The surface this nanobody covers lies near the C-terminus of its target, where two short helical stretches, a strand and adjoining loops present a mix of nonpolar and charged side chains. The target is CbiE, the precorrin-6y C5,15-methyltransferase (decarboxylating) subunit from Bacillota, or possibly one domain of it. All structures and effects on binding described here are a prediction model's presumably reasonable guesses, and none has been measured.

Target sequence: MNPVRGKLTIVGCGPGGREYLTVQAGLAVQKAELLCGPQFLLDLFPGAKTQRVVVGADAWQVVDLVGSKIEAYRVVLLVTGDPGLHSLAQPVIRLLGRDRVQIVPGISSTQLAFAHLALPWEQARFFSLHGVREELVPAILQQFSVAPVGALLCSPTWTPRRVLEQIADVAGYRTVHVLSDLGRSSEYRISGRVANLALWAQGSGRSLVILTED

Starting nanobody: EVQLVESGGGLVQPGGSLRLSCAASGFTVSSYNMAWFRQAPGKEREGVSGIFPDDGSIYYADSVKGRFTISSDNAKNTVYLQMNSLRPEDTAVYYCARKNKRSRRRSTEKAFDYWGKGTLVTVSS

This is the structural model for those sequences.
């Protein structure tokens, strides 16, 4: 999908290595007239001659920058992973409108997690604790704990250890995998039973906890 | 009845090695999930390594991976912790503990029902 004037093109860059860029992402950047993103994503495209603007995680800043420019220029916004999963893309789409956005997909941490486990995931249930109010977390964890195959995205306050401790009474016997920073040098993986793994599991707020069938 | 007795602690220079032993009585060590914990002055007790027959796994804290090795000798009913490339931050009292087979509640540390008295490891220049 090539960038076009009249729409913001949001490009998923995967976990942060050049080897995870799709060919489509490279082509989109090549055709961009204005390239926006955090510096570490911009650095993935060192040969681009396109005008570059560093943006942070503020969707209002992004929309202010690009809202008047998409009519005149082919504008690309770079995000980590895939735009559809826990990215700056969601609030930007909400502010601009879906009819003014096009998406170039990238490799998500979820895809990488199931690839590392060599598990099919079409039947998996997906949960996220990111941005969730504390009073709602117990209900989400209860649903996660009984899913035959479940994938849960942790948060800075709900670490893998805290999640495992919370579900141990219901799912303690189950096989669980904790995967963090997939595709990066700090990549981390540990597997075991829920009741055993809480003591040993570590990870950042970018961690996935995956419950599997026996 | 159930007892866990740690031994092998002592003073060692950085880069040195120690082997800790946990002699168990009153139960068969190979039938239970066993772990080593440590507590440094002014810090909370932390897990170091575990040998868990119920899922067939051996666990290590990230801070000790590649340097420490847990093992057991079922004939001697003893669990070992081989500690290599010791660092000053490894200074702590080391405890052996047995996991309760039925505990599914609270934190994982609270699932351990029997503890040894500990053995002191000091890593100092």
């Amino acid at each position: 999908m090539n960038p076009v004037r009249g729409k913001l093109t949001i490009v998923g860059c995967g976990p942060g290595g050049r080897e995870y860029l799709t060919v489509q992402a490279g082509l989109a950047v090549q055709k961009a007239e204005l390239l926006c993103g955090p510096q570490f994503l911009l650095d993935l495209f060192p040969g681009a001659k396109t005008q570059r603007v560093v943006v942070g995680a503020d969707a209002w800043q992004v929309v202010d920058l690009v809202g008047s420019k998409i009519e005149a220029y082919r504008v690309v916004l770079l995000v980590t992973g895939d735009p559809g999963l826990h990215s700056l893309a969601q609030p930007v789409i909400r502010l601009l409108g879906r009819d003014r956005v096009q998406i170039v997909p990238g490799i998500s941490s979820t895809q990488l997690a199931f690839a590392h486990l060599a598990l099919p995931w079409e039947q998996a249930r997906f949960f996220s604790l990111h941005g969730v109010r504390e009073e709602l977390v117990p209900a989400i964890l209860q649903q996660f704990s009984v899913a035959p195959v479940g994938a849960l995205l942790c948060s800075p306050t709900w670490t893998p250890r805290r999640v495992l401790e919370q579900i141990a009474d219901v799912a303690g016997y189950r096989t669980v995998h904790v995967l963090s920073d997939l595709g990066r040098s700090s990549e981390y993986r540990i597997s075991g039973r829920v009741a055993n793994l809480a003591l040993w599991a570590q990870g950042s707020g970018r961690s996935l906890v995956i419950l599997t069938e026996d | 009845e159930v007892q866990l007795v740690e031994s092998g602690g002592g003073l060692v220079q950085p880069g040195g090695s120690l082997r800790l032993s946990c002699a168990a009585s009153g139960f068969t060590v190979s039938s239970y999930n066993m772990a080593w914990f440590r507590q440094a002055p002014g810090k909370e007790r932390e897990g170091v390594s575990g040998i868990f027959p119920d899922d067939g796994s051996i666990y290590y804290a990230d801070s000790v991976k590649g340097r420490f090795t847990i093992s057991s000798d079922n004939a001697k009913n003893t669990v070992y912790l081989q500690m290599n490339s010791l660092r000053p931050e490894d200074t702590a009292v080391y405890y052996c503990a047995r996991k309760n087979k039925r505990s599914r509640r609270r934190s994982t540390e609270k699932a351990f029902d029997y503890w040894g008295k500990g053995t002191l490891v000091t890593v100092s220049s």

Numbering runs sequentially along each chain rather than by an antibody scheme. The binder has 125 residues, so every higher number belongs to the target. At the start, the binder's CDR2 lies against the target's Ile190, Arg193, Asn196, Leu197 and Trp200, while CDR3 reaches Asp169, Ala195, Asn196 and Leu199. Each trial edits the working design, the best binder so far.

## Trial 1: positions 54 and 105

Changing aspartate 54 to tyrosine and arginine 105 to tyrosine makes a variant that greatly underperforms the starting design in silico. Asp54 in CDR2 hydrogen-bonds to the target's Asn196 and, through a backbone bond, to Arg193, while Arg105 in CDR3 rests against Asp169. Both edits remove a charge near an opposite one on the target, so either could be costly. The variant cannot be placed reliably and is dropped.

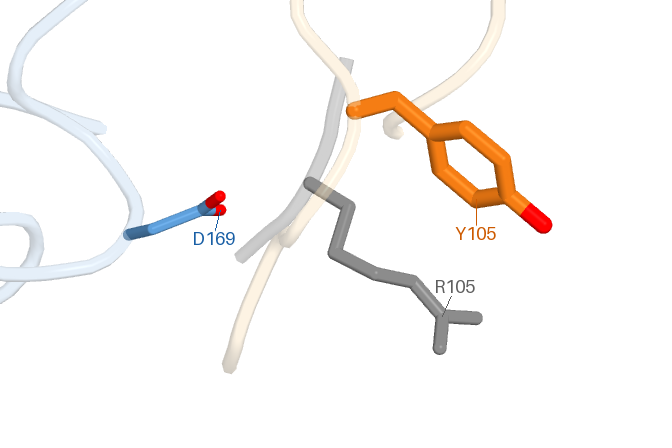
Arginine 105 to tyrosine beside Asp169, with the old side chain in gray, the new one in orange and target residues in blue. Throughout, dashed lines are the polar contacts of just the one model drawn; a bond that most other predictions lack is treated as absent in the text.

## Trial 2: positions 99 and 104

With lysine 99 to histidine and arginine 104 to tryptophan, both in CDR3, the design underperforms in silico by a wide margin. Lys99 hydrogen-bonds to the target's Asn196 and the backbone of Ala195, and Arg104 only grazes Ala168 and Asp169. Rigid rings may fit poorly where these flexible chains lie, but without a trustworthy pose neither can be singled out. Both edits are discarded.

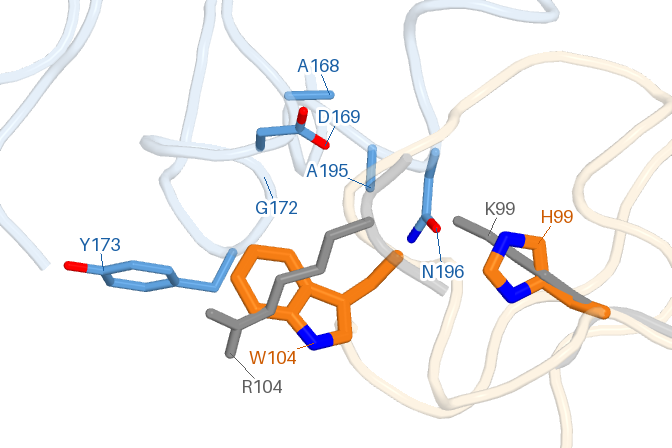
Arginine 104 to tryptophan and lysine 99 to histidine, with target residues including Asp169, Tyr173 and Asn196.

## Trial 3: positions 105 and 112

Arginine 105 to asparagine, paired with phenylalanine 112 to proline, underperforms severely in silico and is not kept. The original CDR3 residues lean on the target's Asp169 and Leu199, respectively, whereas the variant has no dependable placement. Asparagine gives up charge and reach, and proline removes an aromatic ring while constraining the backbone. Either might unsettle the loop.

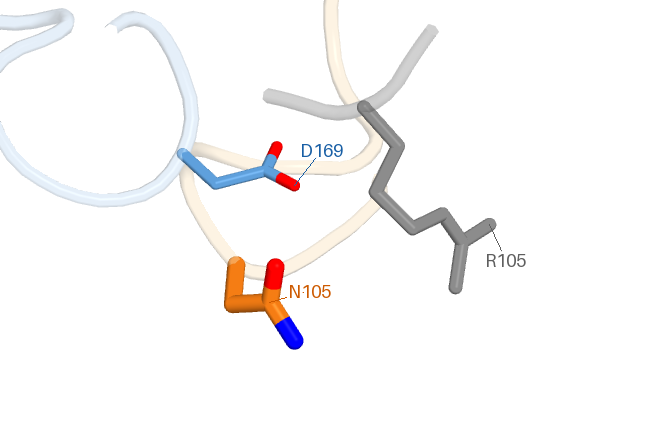
Arginine 105 to asparagine near Asp169, with the variant laid onto the earlier design's pose.

## Trial 4: position 50

The single edit of glycine 50 to isoleucine underperforms heavily in silico and is rejected. Gly50 in CDR2 just brushes the target's Trp200, and with isoleucine the complex becomes uncertain. The absence of a side chain here probably leaves room for the tryptophan, room that a branched residue would take away.

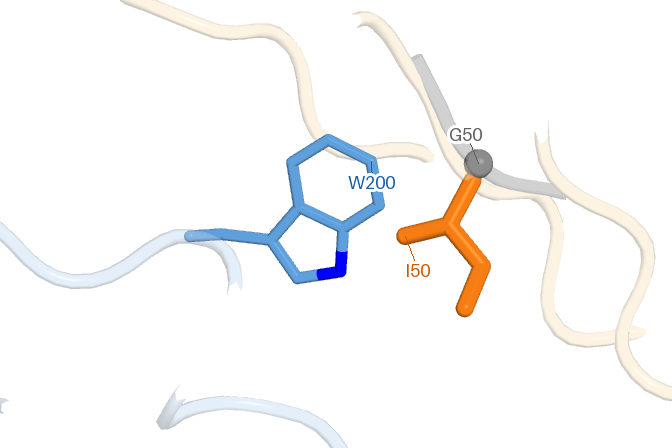
Glycine 50 to isoleucine near Trp200, with the variant laid onto the earlier design's pose.

## Trial 5: position 109

Glutamate 109 to isoleucine performs about level with the working design in silico. This CDR3 glutamate scarcely meets the target's Leu199, and isoleucine finds no lasting contact, so the added hydrophobic surface seems to go unused. The binder's Arg105 also leaves Asp169, with no evident net cost. Glutamate stays.

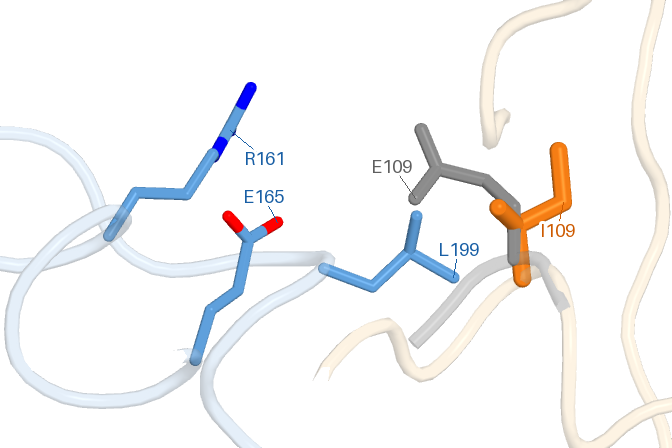
Glutamate 109 to isoleucine, with Arg161, Glu165 and Leu199 of the target.

## Trial 6: position 54

On its own, aspartate 54 to tyrosine greatly underperforms in silico. No credible pose replaces the one in which Asp54 bonds to the target's Arg193 and Asn196. This edit is therefore enough to account for trial 1, leaving the effect of Tyr105 unknown. The spot appears to suit a compact, negatively charged hydrogen-bond acceptor, and aspartate is retained.

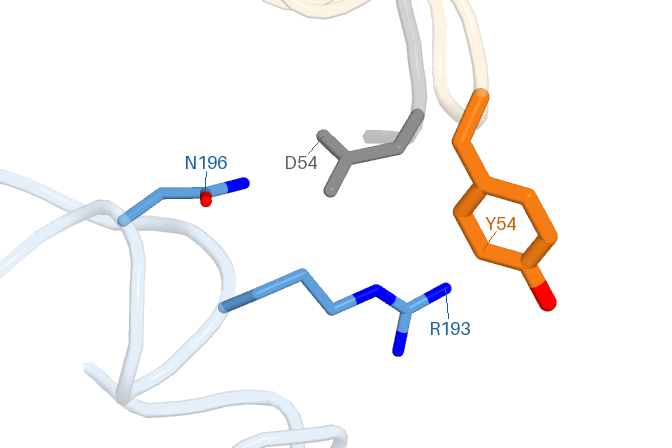
Aspartate 54 to tyrosine beside the target's Arg193 and Asn196.

## Trial 7: position 52

Changing phenylalanine 52 to tyrosine outperforms the working design in silico. The CDR2 ring still lies against the target's Asn196 and Trp200, and the tyrosine now also hydrogen-bonds to Trp200. The gain plausibly comes from adding a polar interaction without disturbing the aromatic fit. Tyr52 joins the working design.

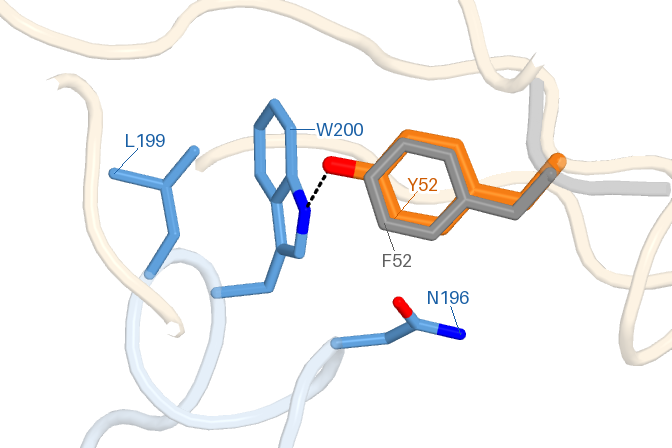
Phenylalanine 52 to tyrosine, with the target's Asn196, Leu199 and Trp200.

## Trial 8: positions 55 and 107

Aspartate 55 to glutamine together with serine 107 to methionine underperforms drastically in silico. Asp55 in CDR2 touches the target's Arg193 and hydrogen-bonds to Asn196. Ser107 in CDR3 nestles against Ala195 and Ala198, its backbone bonded to that of Leu199. Longer side chains could disturb either spot, but the variant's placement is too uncertain to tell which. Neither edit is kept.

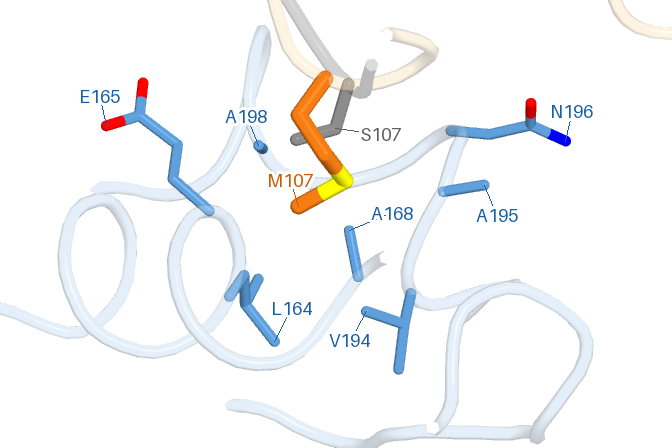
Serine 107 to methionine among target residues including Glu165, Ala168, Ala195 and Ala198.

## Trial 9: positions 54 and 107

When aspartate 54 to asparagine is combined with serine 107 to asparagine, the design underperforms in silico. Position 54 loses its hydrogen bond to the target's Asn196 and holds no other contact. Position 107 leaves Ala195, Ala198 and Leu199 for a faint touch on Glu165. Since asparagine nearly matches aspartate in shape, charge may matter at 54, although the second edit confounds this reading. The pair is set aside.

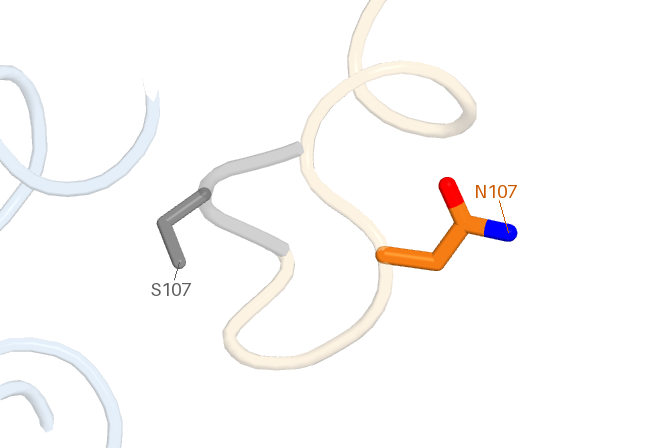
Serine 107 to asparagine, with the old binder laid onto the new pose and no target residue close enough to be drawn.

## Trial 10: positions 52 and 54

Tyrosine 52 to arginine with aspartate 54 to tyrosine falls far behind, underperforming in silico, and is dropped. The edits remove the ring that engages the target's Asn196 and Trp200 and the carboxylate that bonds to Asn196, and no reliable pose emerges. Tyr54 is already very costly alone, so little is learned about Arg52.

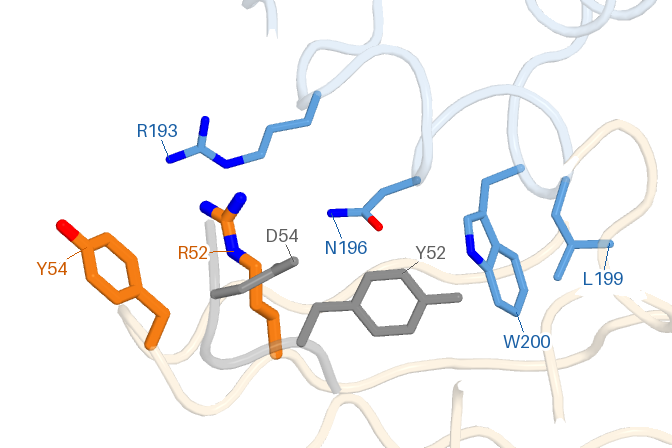
Tyrosine 52 to arginine and aspartate 54 to tyrosine near Arg193, Asn196, Leu199 and Trp200, with the variant laid onto the earlier design's pose.

## Trial 11: position 59

Tyrosine 59 to serine underperforms by a large margin in silico. In CDR2, Tyr59 covers the nonpolar patch formed by the target's Ile190, Leu197 and Trp200, and the serine variant cannot be positioned with confidence. Serine keeps a hydroxyl but is presumably far too short to span this patch. The tyrosine remains.

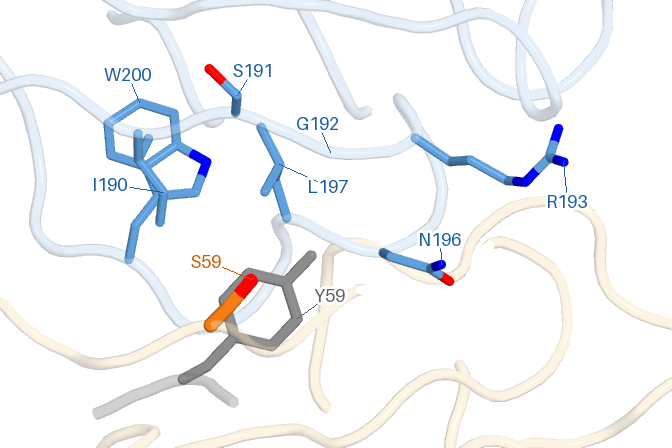
Tyrosine 59 to serine, with target residues including Ile190, Leu197 and Trp200.

## Trial 12: positions 99 and 108

Lysine 99 to glutamate and threonine 108 to isoleucine together leave performance in silico essentially unchanged. Position 99 gives up its hydrogen bonds to the target's Ala195 backbone and Asn196, and position 108 in CDR3 trades contact with Glu165 for a glancing one with Leu199. Unless the edits offset each other, the lysine's bonds seem to add little. The working design stands.

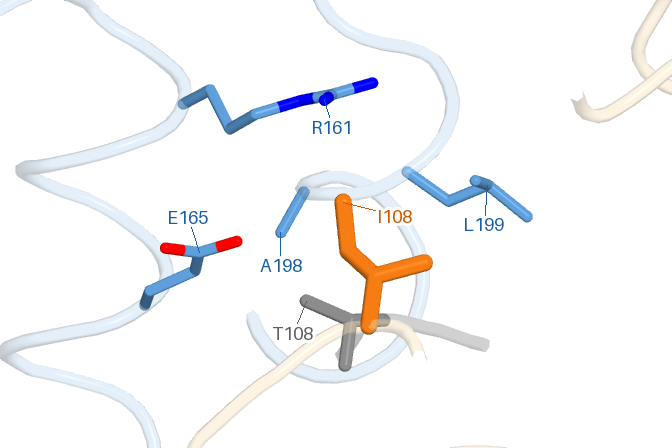
Threonine 108 to isoleucine, with the target's Arg161, Glu165, Ala198 and Leu199.

## Trial 13: positions 59 and 104

The variant carrying tyrosine 59 to tryptophan and arginine 104 to asparagine underperforms in silico and is discarded. Trp59 meets the same target residues as the tyrosine, Ile190, Leu197 and Trp200, and Asn104 touches Tyr173 as the arginine does. The contacts thus leave the decline unexplained, and it cannot be assigned to either edit.

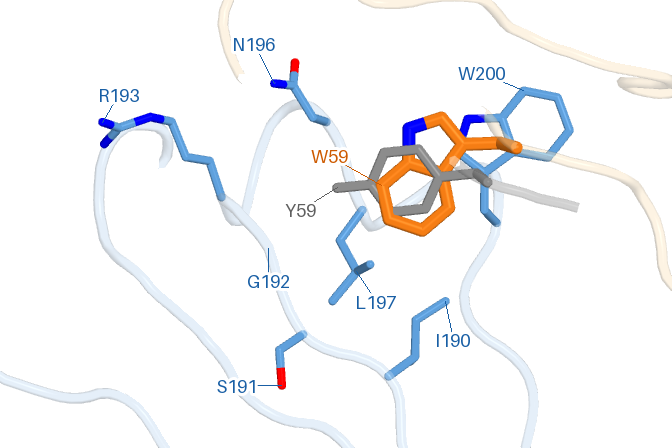
Tyrosine 59 to tryptophan, with target residues including Ile190, Ser191, Leu197 and Trp200.

## Trial 14: position 107

Serine 107 to histidine neither outperforms nor underperforms appreciably in silico. Histidine lies against the target's Glu165, giving up the serine's contacts with Ala195 and Ala198 and its backbone bond to Leu199. Meanwhile the binder's Arg106 settles on Ala195, suggesting that the loop can rearrange to compensate. The edit is not adopted.

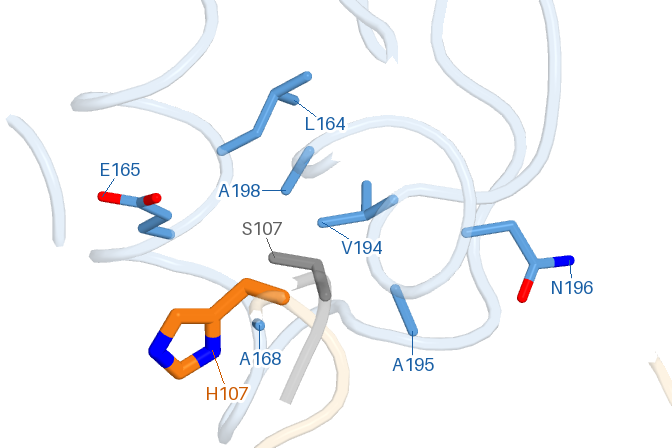
Serine 107 to histidine among target residues including Glu165, Ala195 and Ala198.

## Trial 15: positions 105 and 107

Arginine 105 to tyrosine plus serine 107 to tryptophan underperforms in silico. In the working design Arg105 forms a salt bridge with the target's Asp169, whereas Tyr105 makes no persistent contact. Trp107 rests on Ala168 in place of Ala195, Ala198 and Leu199. The lost charge pair and the displaced position 107 may both contribute, and neither edit goes forward.

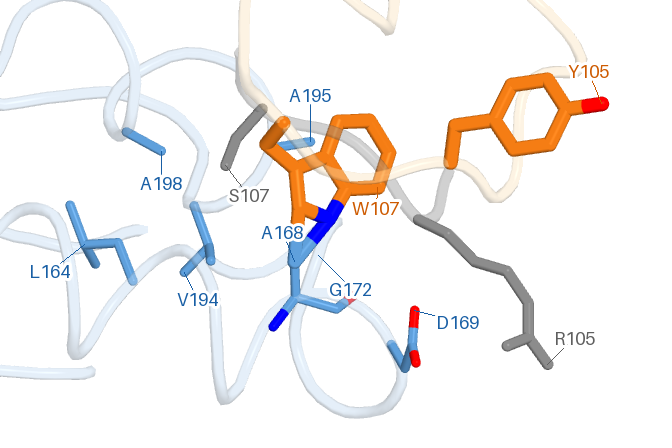
Serine 107 to tryptophan and arginine 105 to tyrosine, with target residues including Ala168, Asp169, Ala195 and Ala198.

## Trial 16: positions 104 and 108

With arginine 104 to tyrosine and threonine 108 to glycine, the variant outperforms the working design in silico. Where arginine touches only the target's Tyr173, tyrosine spreads across Gly172, Tyr173, Arg193 and Ala195. Gly108 leaves Glu165 and skims Ala195, Ala198 and Leu199, while the binder's Lys99 loses its bond to the Ala195 backbone. The ring may fill this surface better and glycine may let the loop settle, but their shares cannot be separated. Both are carried forward.

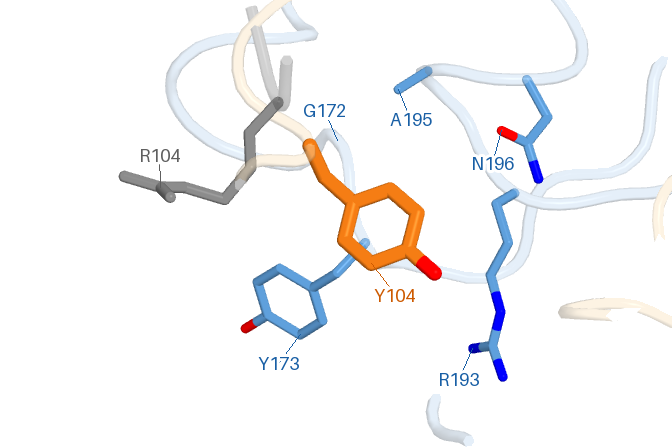
Arginine 104 to tyrosine, with the target's Gly172, Tyr173, Arg193, Ala195 and Asn196.

## Trial 17: positions 99 and 107

Lysine 99 to glutamate, this time with serine 107 to alanine, outperforms in silico. Ala107 keeps the serine's remaining contact with the target's Ala195 and adds Glu165. Glu99 only grazes Asn196, to which the lysine hydrogen-bonds, and the binder's Asp55 also loses its bond to Asn196. A methyl group may suit this tight spot against the helices, though the contacts explain the gain only in part and neither edit is tested alone. Both are kept.

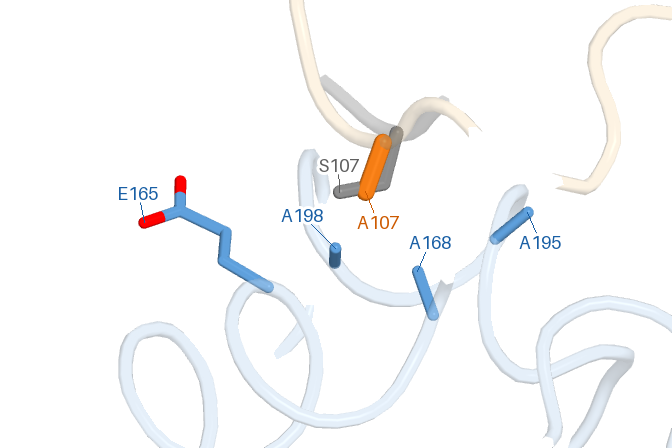
Serine 107 to alanine, with the target's Glu165, Ala168, Ala195 and Ala198.

## What the target asks of a binder

The best design overall carries Tyr52, Glu99, Tyr104, Ala107 and Gly108. It far outperforms the start in silico, and its predicted interface is moderately confident.

Best design: EVQLVESGGGLVQPGGSLRLSCAASGFTVSSYNMAWFRQAPGKEREGVSGIYPDDGSIYYADSVKGRFTISSDNAKNTVYLQMNSLRPEDTAVYYCARENKRSYRRAGEKAFDYWGKGTLVTVSS

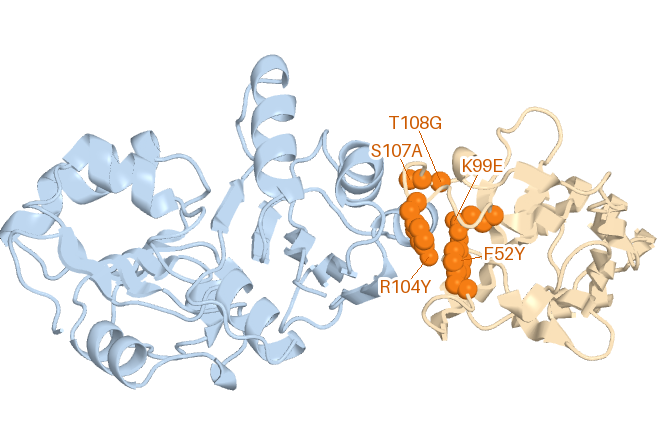
The final complex, with the target in pale blue, the binder in pale orange and side chains that differ from the start as orange spheres.

In CDR2, the predictions favor aromatic rings around the target's Trp200. Tyr52 both presses against it and hydrogen-bonds to it, while Tyr59 covers Ile190, Leu197 and Trp200 and bonds to the backbone of Ser191. Beside them, the predictions favor a short acid at 54, which forms a salt bridge with Arg193 and a hydrogen bond with Asn196. The binder's framework adds Phe37 against Leu199 and Asp62 against Gln202, neither of them varied.

In CDR3, the favored arrangement has tyrosine at 104 across Gly172, Tyr173, Arg193 and Ala195, arginine at 105 paired with Asp169, and small residues at 107 and 108. This evidence is softer, since it comes mostly from paired edits and histidine is tolerated at 107. Lysine appears dispensable at 99, and isoleucine at 109 brings nothing.

The clearest things to avoid, each predicted to be very costly alone, are isoleucine in place of Gly50, tyrosine in place of Asp54 and serine in place of Tyr59.